The surface covered by the binder, on a heme-binding protein from Sulfolobaceae, spanned several helical segments, their connecting loops and a neighbouring stretch of strands, and it mixed hydrophobic side chains with acidic ones. The binder was a 68-residue miniprotein that met this surface with its second and third helices.

Target sequence: MNILNKLGISDELADMLINEAVRKAKELGVNVSIAIVDEGGELKAFKRMDGAPILTIQIAIDKSWTAVSFGIPTHEWYNILKDNPSLAMGFPKIPRLIIFGGGFPIIYKEQVIGGIGVSGASAEQDMEIAKSALKRLES

Starting binder sequence: SDEEAEEALRREVERIARESRRRRLSFRSYFLRVWRAALRAAEDQGGNDDVRSRFLSIGLAYGLRLFQ

The predicted pose of the binder on its target:
């Protein structure tokens, strides 16, 4: 019988990542939604800071989902699509798919254990917030 | 040269693809490895934003094609 074992993010780690993302967002003076999904792409933890628009809820969730689905940051899709016109015409129409910055896979020992998505500021700031949270995993 | 470094990245992506098929890795495990290989190649060539974008485009686009 073949049964897969998968590593997934714990709720404690998800909470730590959200707390660091909020700390960084406050440092930058922005209000964002932050979503953490597990290794299967299901919502694990979520926070919308006061002042983050309602639209940022689903965008943050979809950024985290996109990142965990493909194992690369959401902003990397532009690098792929710009040189592949037929893919560029179809790929962005896939439901839930986000091809702009702010989504990152959460990686432990070369395994994708979840995803983080940040929405509500500039693409650059959303990415900076997510990266700041992920630095808690280094070392 | 740039051409040599780009060709080296293509060969490394091919190696990753062969290993991935042999080990039966999931798509996202494979694609993560391709992404990291492209980042390393860009850093080896100086690591500025234009170099990173070019190497990521080459590696990820080629890596996606090879997964078939």
């Amino acid at each position: 019988m073949n049964i897969l074992n998968k590593l997934g993010i714990s709720d404690e780690l998800a909470d730590m990542l959200i707390n660091e993302a909020v700390r960084k967002a406050k440092e930058l003076g922005v209000n964002v939604s932050i979503a953490i999904v597990d290794e299967g792409g299901e919502l694990k933890a979520f926070k919308r800071m006061d002042g983050a628009p309602i639209l940022t809820i689903q965008i943050a969730i979809d950024k985290s989902w996109t990142a965990v689905s493909f194992g690369i940051p959401t902003h990397e899709w532009y690098n792929i699509l710009k040189d592949n016109p037929s893919l560029a015409m179809g790929f962005p129409k896939i439901p839930r798919l986000i091809i702009f910055g702010g989504g990152f896979p959460i990686i432990y020992k070369e395994q994708v254990i979840g995803g983080i998505g940040v929405s509500g500021a500039s693409a650059e700031q959303d990415m900076e917030i997510a990266k700041s949270a992920l630095k808690r995993l280094e070392s | 040269s740039d051409e040599e470094a780009e060709e080296a990245l293509r060969r490394e992506v091919e190696r990753i693809a062969r290993e991935s098929r042999r080990r039966r890795l999931s798509f996202r495990s494979y694609f993560l490895r391709v992404w990291r290989a492209a980042l390393r190649a860009a850093e080896d060539q100086g690591g500025n934003d234009d170099v990173r974008s070019r190497f990521l485009s080459i590696g990820l686009a080629y890596g996606l094609r090879l997964f078939q």

Each design was made from the best one so far, the incumbent, and compared with it. All structures and outcomes were computed, and none was confirmed by experiment. Mutations always refer to the binder.

## Design 1: F31M

In helix 2 of the binder, F31 lay against target I72, W77 and I80. With F31M included, the binder was predicted to outbind the starting design, and the variant became the incumbent. Methionine kept only the contact with I72, so the contacts did not explain the gain, although a slimmer, more flexible side chain may have fitted more easily.

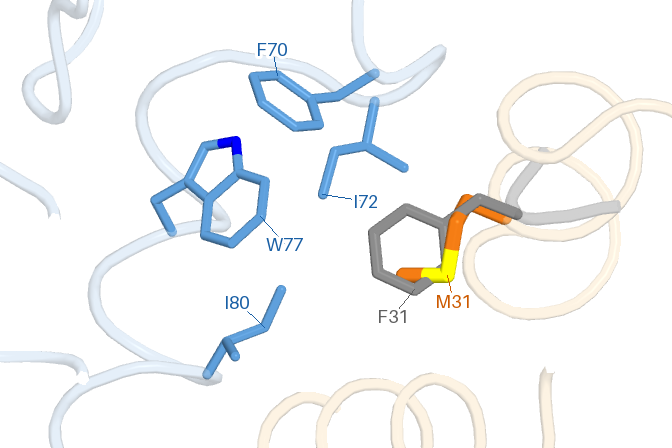
F31M beside target F70, I72, W77 and I80, with the old side chain in gray, the new one in orange and target residues in blue. Each close-up shows one of several predicted models, with close polar atoms joined by dashes; the text goes by what most predictions agree on, which may be fewer bonds.

## Design 2: R24G+R28P+L66I

Binder R28, in helix 2, hydrogen-bonded to the target backbone at E39, V68 and V112 and rested against V68, F70 and V112. Neither R24, in a loop, nor L66, in helix 3, had a lasting partner. The R24G+R28P+L66I variant was modelled to associate about as readily as the incumbent, which was retained. Proline lost the hydrogen bonds but touched target V68, S69 and V112. New interactions, including a salt bridge from binder R52 to target E76, may have compensated.

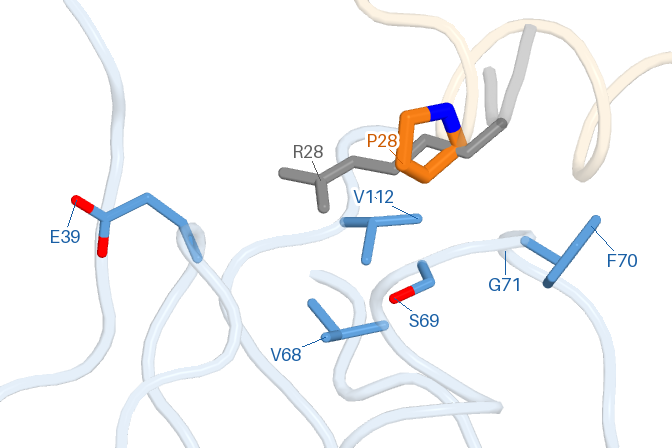
R28P with target E39, V68, S69, F70 and V112.

## Design 3: R28E

R28E reversed the charge of the arginine that bonded to the target backbone. In the prediction, the variant looked like a far worse binder than the incumbent, and it could not be placed reliably on the target. Glutamate cannot donate hydrogen bonds to backbone carbonyls, but neither can proline, so the negative charge near those carbonyls and target E39 was the likelier cause.

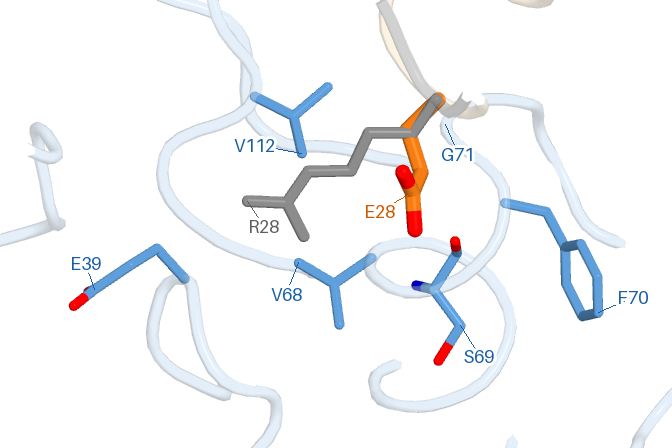
R28E laid onto the earlier design's pose, near target E39, V68, F70 and V112.

## Design 4: R28P+S53A+S57Q

Here R28P was joined by two mutations in helix 3, where S53 hydrogen-bonded to target N79 and K82, and S57 to D83 and the backbone of N79. As long as it carried R28P+S53A+S57Q, the binder was expected to fall far short of the incumbent. No dependable arrangement of the complex emerged. Since proline had been tolerated in design 2, suspicion fell on the serine replacements, though neither was tested alone.

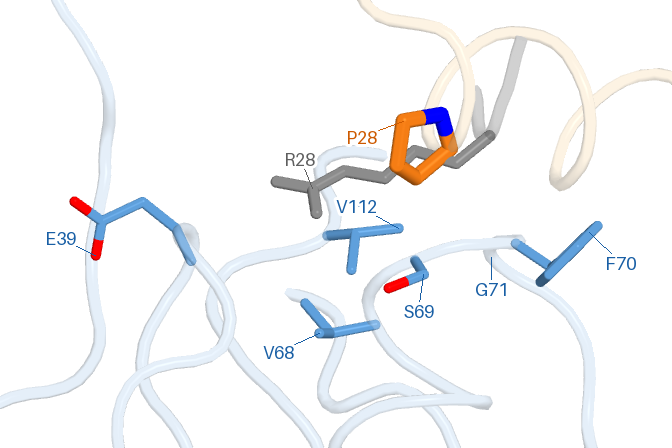
R28P among target E39, V68, F70 and V112.

## Design 5: L60V

L60V shortened a helix 3 side chain that touched target E76 and I80. The variant was computed to associate about as readily as the incumbent and was not kept. Valine met target W77 and I80, while binder R36 and R52 gained salt bridges to target E110 and E76, respectively. Hydrogen bonds to target N79 disappeared, so gains and losses perhaps cancelled.

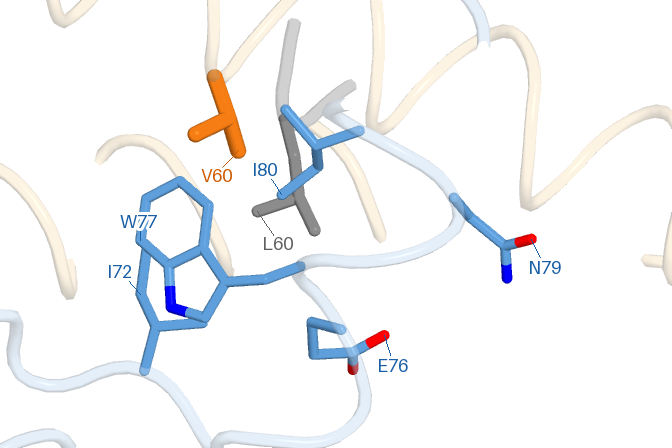
L60V with target E76, W77, N79 and I80.

## Design 6: R33Y

Binder R33, in helix 2, formed a salt bridge with target E110. As modelled, the R33Y variant looked like neither a better nor a worse binder than the incumbent, and arginine stayed. Tyrosine hydrogen-bonded to the same glutamate, suggesting that a neutral donor could stand in for the charge.

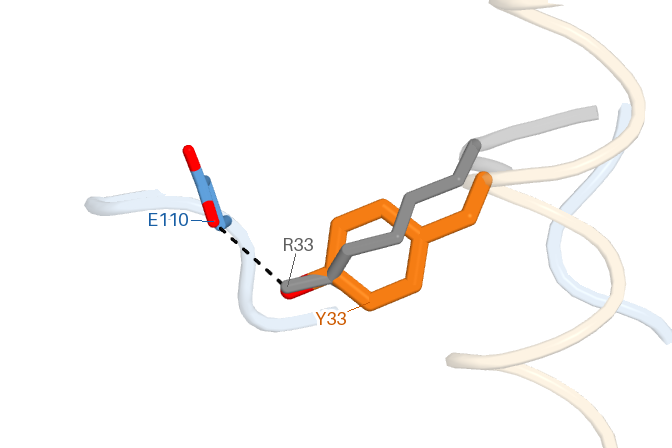
R33Y beside target E110.

## Design 7: W35Y

W35, in helix 2, covered target I72, P73 and E76 and hydrogen-bonded to E76. With W35Y in place, the binder was predicted to track the incumbent closely, and tryptophan was retained. Tyrosine reproduced these contacts, probably because it too combines an aromatic face with a hydrogen-bond donor.

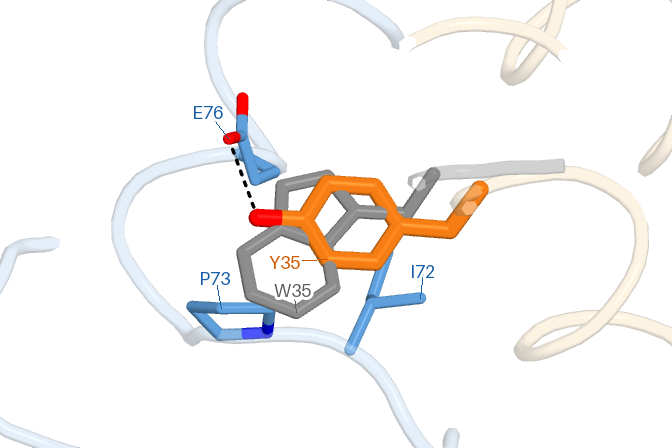
W35Y with target I72, P73 and E76.

## Design 8: L32V

L32V altered a helix 2 residue that leaned on I107 in a target strand. The variant was expected to associate less readily than the incumbent and was set aside. Valine still reached I107 and also touched target G71, so no lost contact accounted for the decline. Its shorter, beta-branched side chain may have filled the space less well or suited the helix poorly.

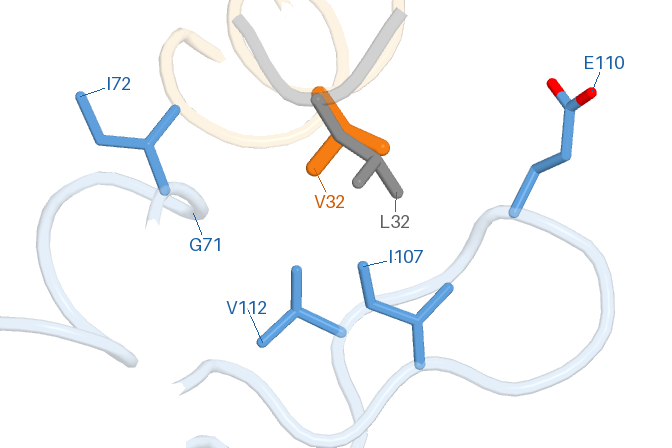
L32V near target G71, I107 and V112.

## Design 9: S29N

Binder S29, in helix 2, made no persistent contact with the target. The S29N variant looked, by computation, like a better binder than the incumbent and replaced it. Asparagine hydrogen-bonded to the backbone of target V112, and binder R33 to that of E110, although M31 slipped away from target I72. The longer amide side chain plausibly reached a strand backbone that serine did not hold consistently.

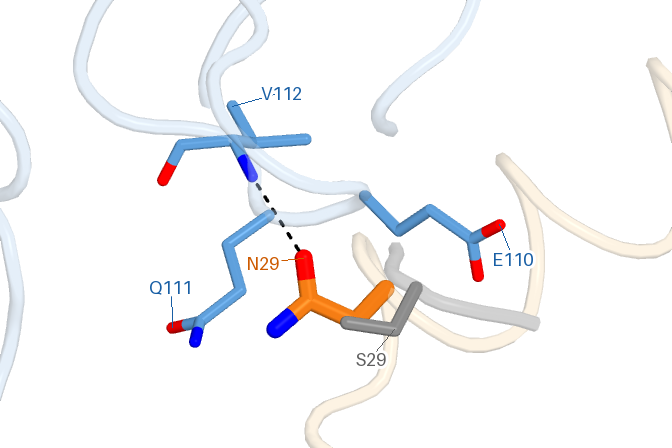
S29N with target E110, Q111 and V112.

## Design 10: R28P+S53R+L60V

In the incumbent, R28 bonded to the backbone of target E39 and V68 and also touched F70 and V112. S53 bonded to target N79 and K82, and L60 lay against I72, E76 and I80. With R28P+S53R+L60V included, the binder was predicted to outbind the incumbent, and all three mutations were carried forward.

Proline now sat on target V112, arginine along N79, and valine among I72, W77 and I80. Binder M31 regained target I72, L32 reached V112, and R52 paired with E76, while L56 loosened its hold. The helices may have settled into better hydrophobic packing, but no single mutation could be credited.

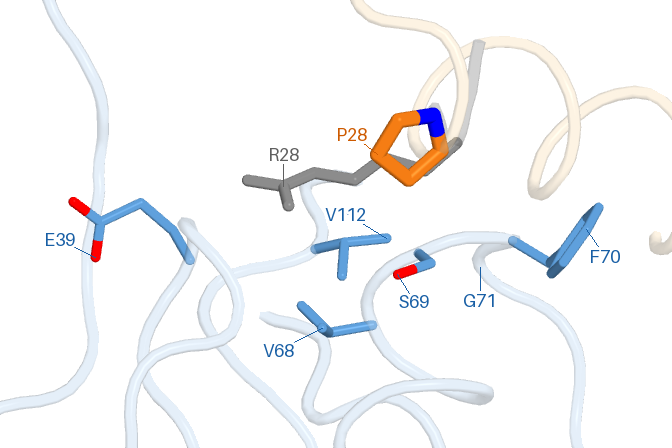
R28P beside target E39, V68, F70 and V112.

## Design 11: L32Y

L32Y put an aromatic ring where leucine now touched target I107, E110 and V112. The variant was modelled to associate about as readily as the incumbent and was not adopted. Tyrosine contacted target G71, I107 and E110, and binder R33 lost its salt bridge to E110. The site apparently had room for extra bulk without rewarding it.

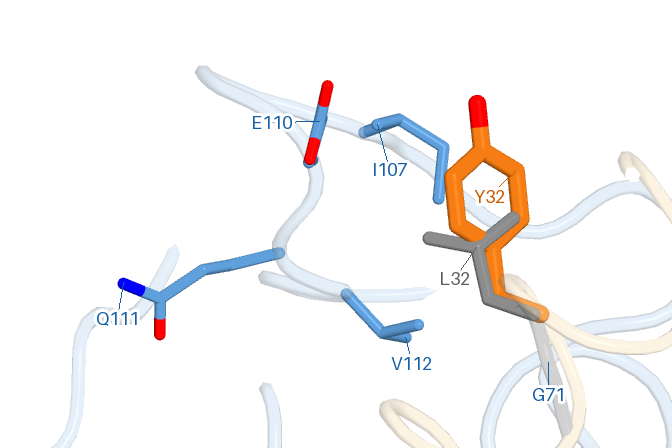
L32Y with target G71, I107, E110 and V112.

## Design 12: R24Y+L56I+A61Y

Binder R24 had no regular partner, and in helix 3, L56 only grazed target E76 and I80, as A61 did N84 and L87. The R24Y+L56I+A61Y variant looked neither better nor worse in predicted binding, leaving the incumbent in place. Both helix 3 replacements made firmer contact with those neighbours, and Y61 hydrogen-bonded to target S86, while Y24 stayed unengaged. Why the added contacts brought no benefit was unclear.

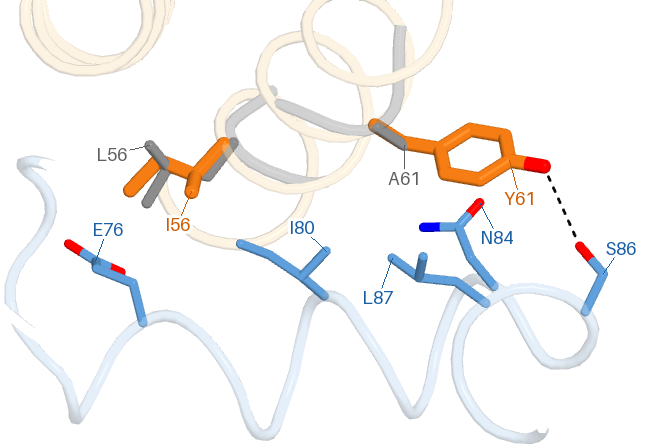
A61Y and L56I with target E76, I80, N84, S86 and L87.

## Design 13: M31L+W35V+L64V

Binder M31 touched target I72, W35 covered I72, P73 and E76, and L64, in helix 3, nestled against W77, L87 and F91. As long as it carried M31L+W35V+L64V, the binder was expected to underperform the incumbent by a wide margin. Its position on the target became uncertain. Shrinking hydrophobic residues on both helices probably removed too much packing, though the individual effects could not be separated.

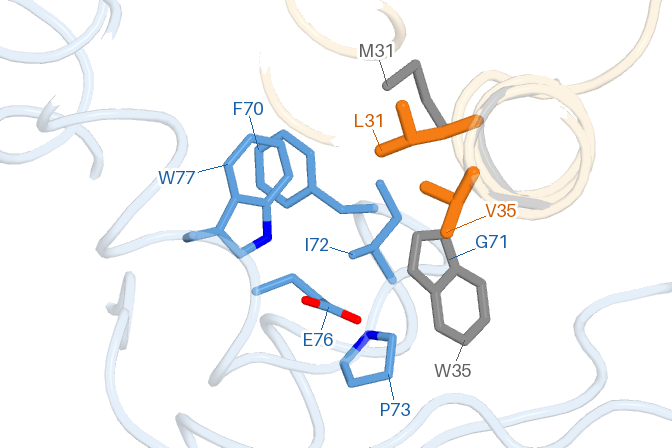
W35V and M31L laid onto the earlier design's pose, near target I72, P73, E76 and W77.

## Design 14: F27T

F27T replaced the helix 2 ring that rested on target F70. The variant was computed to associate less readily than the incumbent and was dropped. Threonine merely brushed target S69, and binder L64 lost contact with target F91. A small polar side chain seemed unable to replace the packing between aromatic rings.

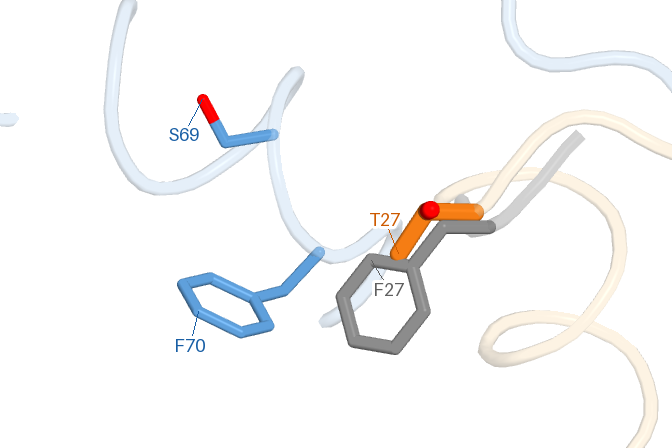
F27T beside target S69 and F70.

## Design 15: W35M

W35M exchanged the ring over target I72, P73 and E76 for a flexible chain. In the model, this variant looked like a worse binder than the incumbent, which stood. Methionine kept I72 and P73 but neither touched nor bonded to E76, and binder R33 lost its links to target E110. Taken with W35Y, this suggested that the position benefited from an aromatic donor.

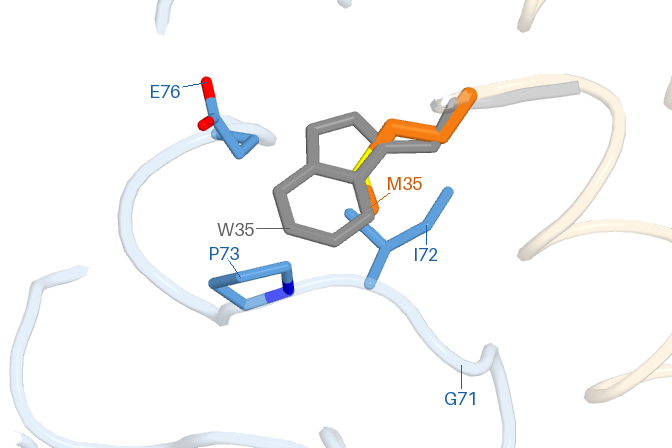
W35M with target I72, P73 and E76.

## Design 16: L32M

L32M placed an unbranched side chain where leucine met target I107, E110 and V112. With this mutation, the binder was predicted to track the incumbent closely, so leucine remained. Methionine preserved those contacts and added target G71, while binder R36 reached I107. Together with the valine and tyrosine variants, this implied that a side chain at least as long as leucine sufficed.

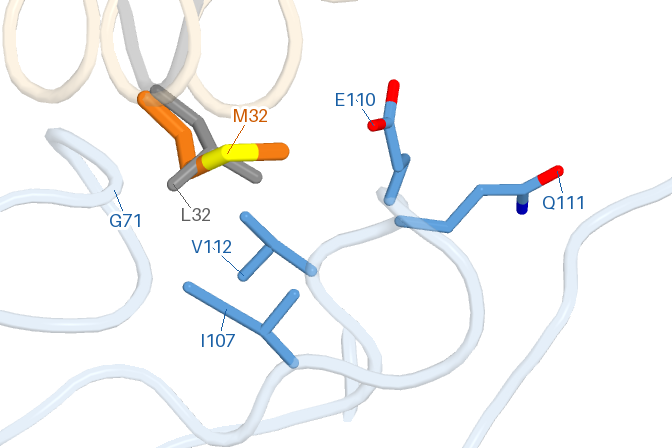
L32M among target G71, I107, E110 and V112.

## Design 17: M31Y+R52K+V60F

Binder M31 and V60 shared target I72, V60 also touched W77 and I80, and R52, in helix 3, formed a salt bridge with E76. The M31Y+R52K+V60F variant was expected to associate far less readily than the incumbent and was rejected. No trustworthy binding geometry was obtained. Two added rings may have crowded the same hydrophobic patch, although a contribution from R52K could not be excluded.

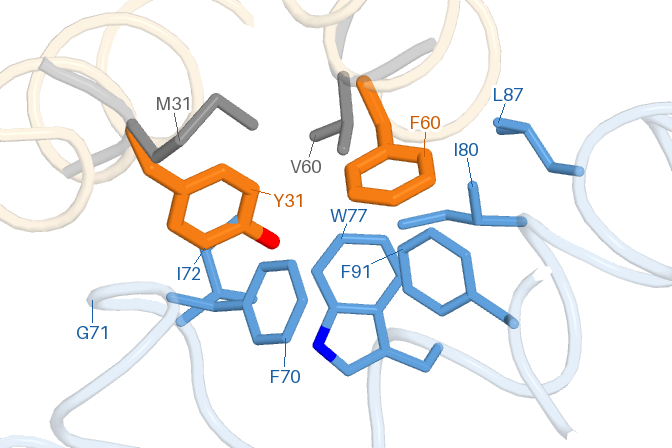
V60F and M31Y laid onto the earlier design's pose, near target I72, W77, I80, L87 and F91.

## The binder and its site

The best design overall was design 10, which differed from the start by R28P+S29N+F31M+S53R+L60V. It was predicted to bind far better than the starting design, and its interface was modelled with confidence.

Final binder sequence: SDEEAEEALRREVERIARESRRRRLSFPNYMLRVWRAALRAAEDQGGNDDVRRRFLSIGVAYGLRLFQ

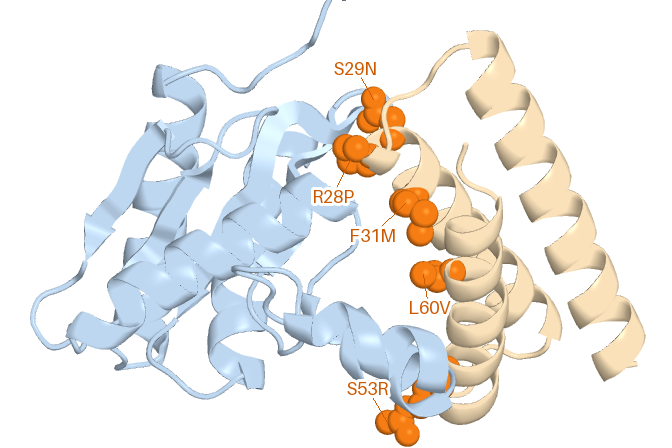
The whole final complex, with the target in pale blue, the binder in pale orange and side chains that differ from the start as orange spheres.

On helix 2, the predictions favored an aromatic residue at binder position 27 against target F70, and tryptophan or tyrosine at 35 to cover I72 and P73 and bond to E76. They preferred methionine to phenylalanine at 31, and leucine, methionine or tyrosine to valine at 32, beside target I107. Asparagine at 29 suited the backbone of target V112, and either arginine or tyrosine at 33 suited E110. Position 28 accepted arginine or, in some combinations, proline.

On helix 3, the favored design set valine at 60 and leucine at 64 against the hydrophobic patch around target W77. Binder R52, R53 and S57 met the polar border formed by target E76, N79, D83 and N84.

The predictions argued against a negative charge at binder position 28 and against removing the rings at 27 and 35. On the weaker evidence of combined mutations, they also discouraged placing rings at both 31 and 60, shrinking 35 and 64 together, and pairing S53A with S57Q.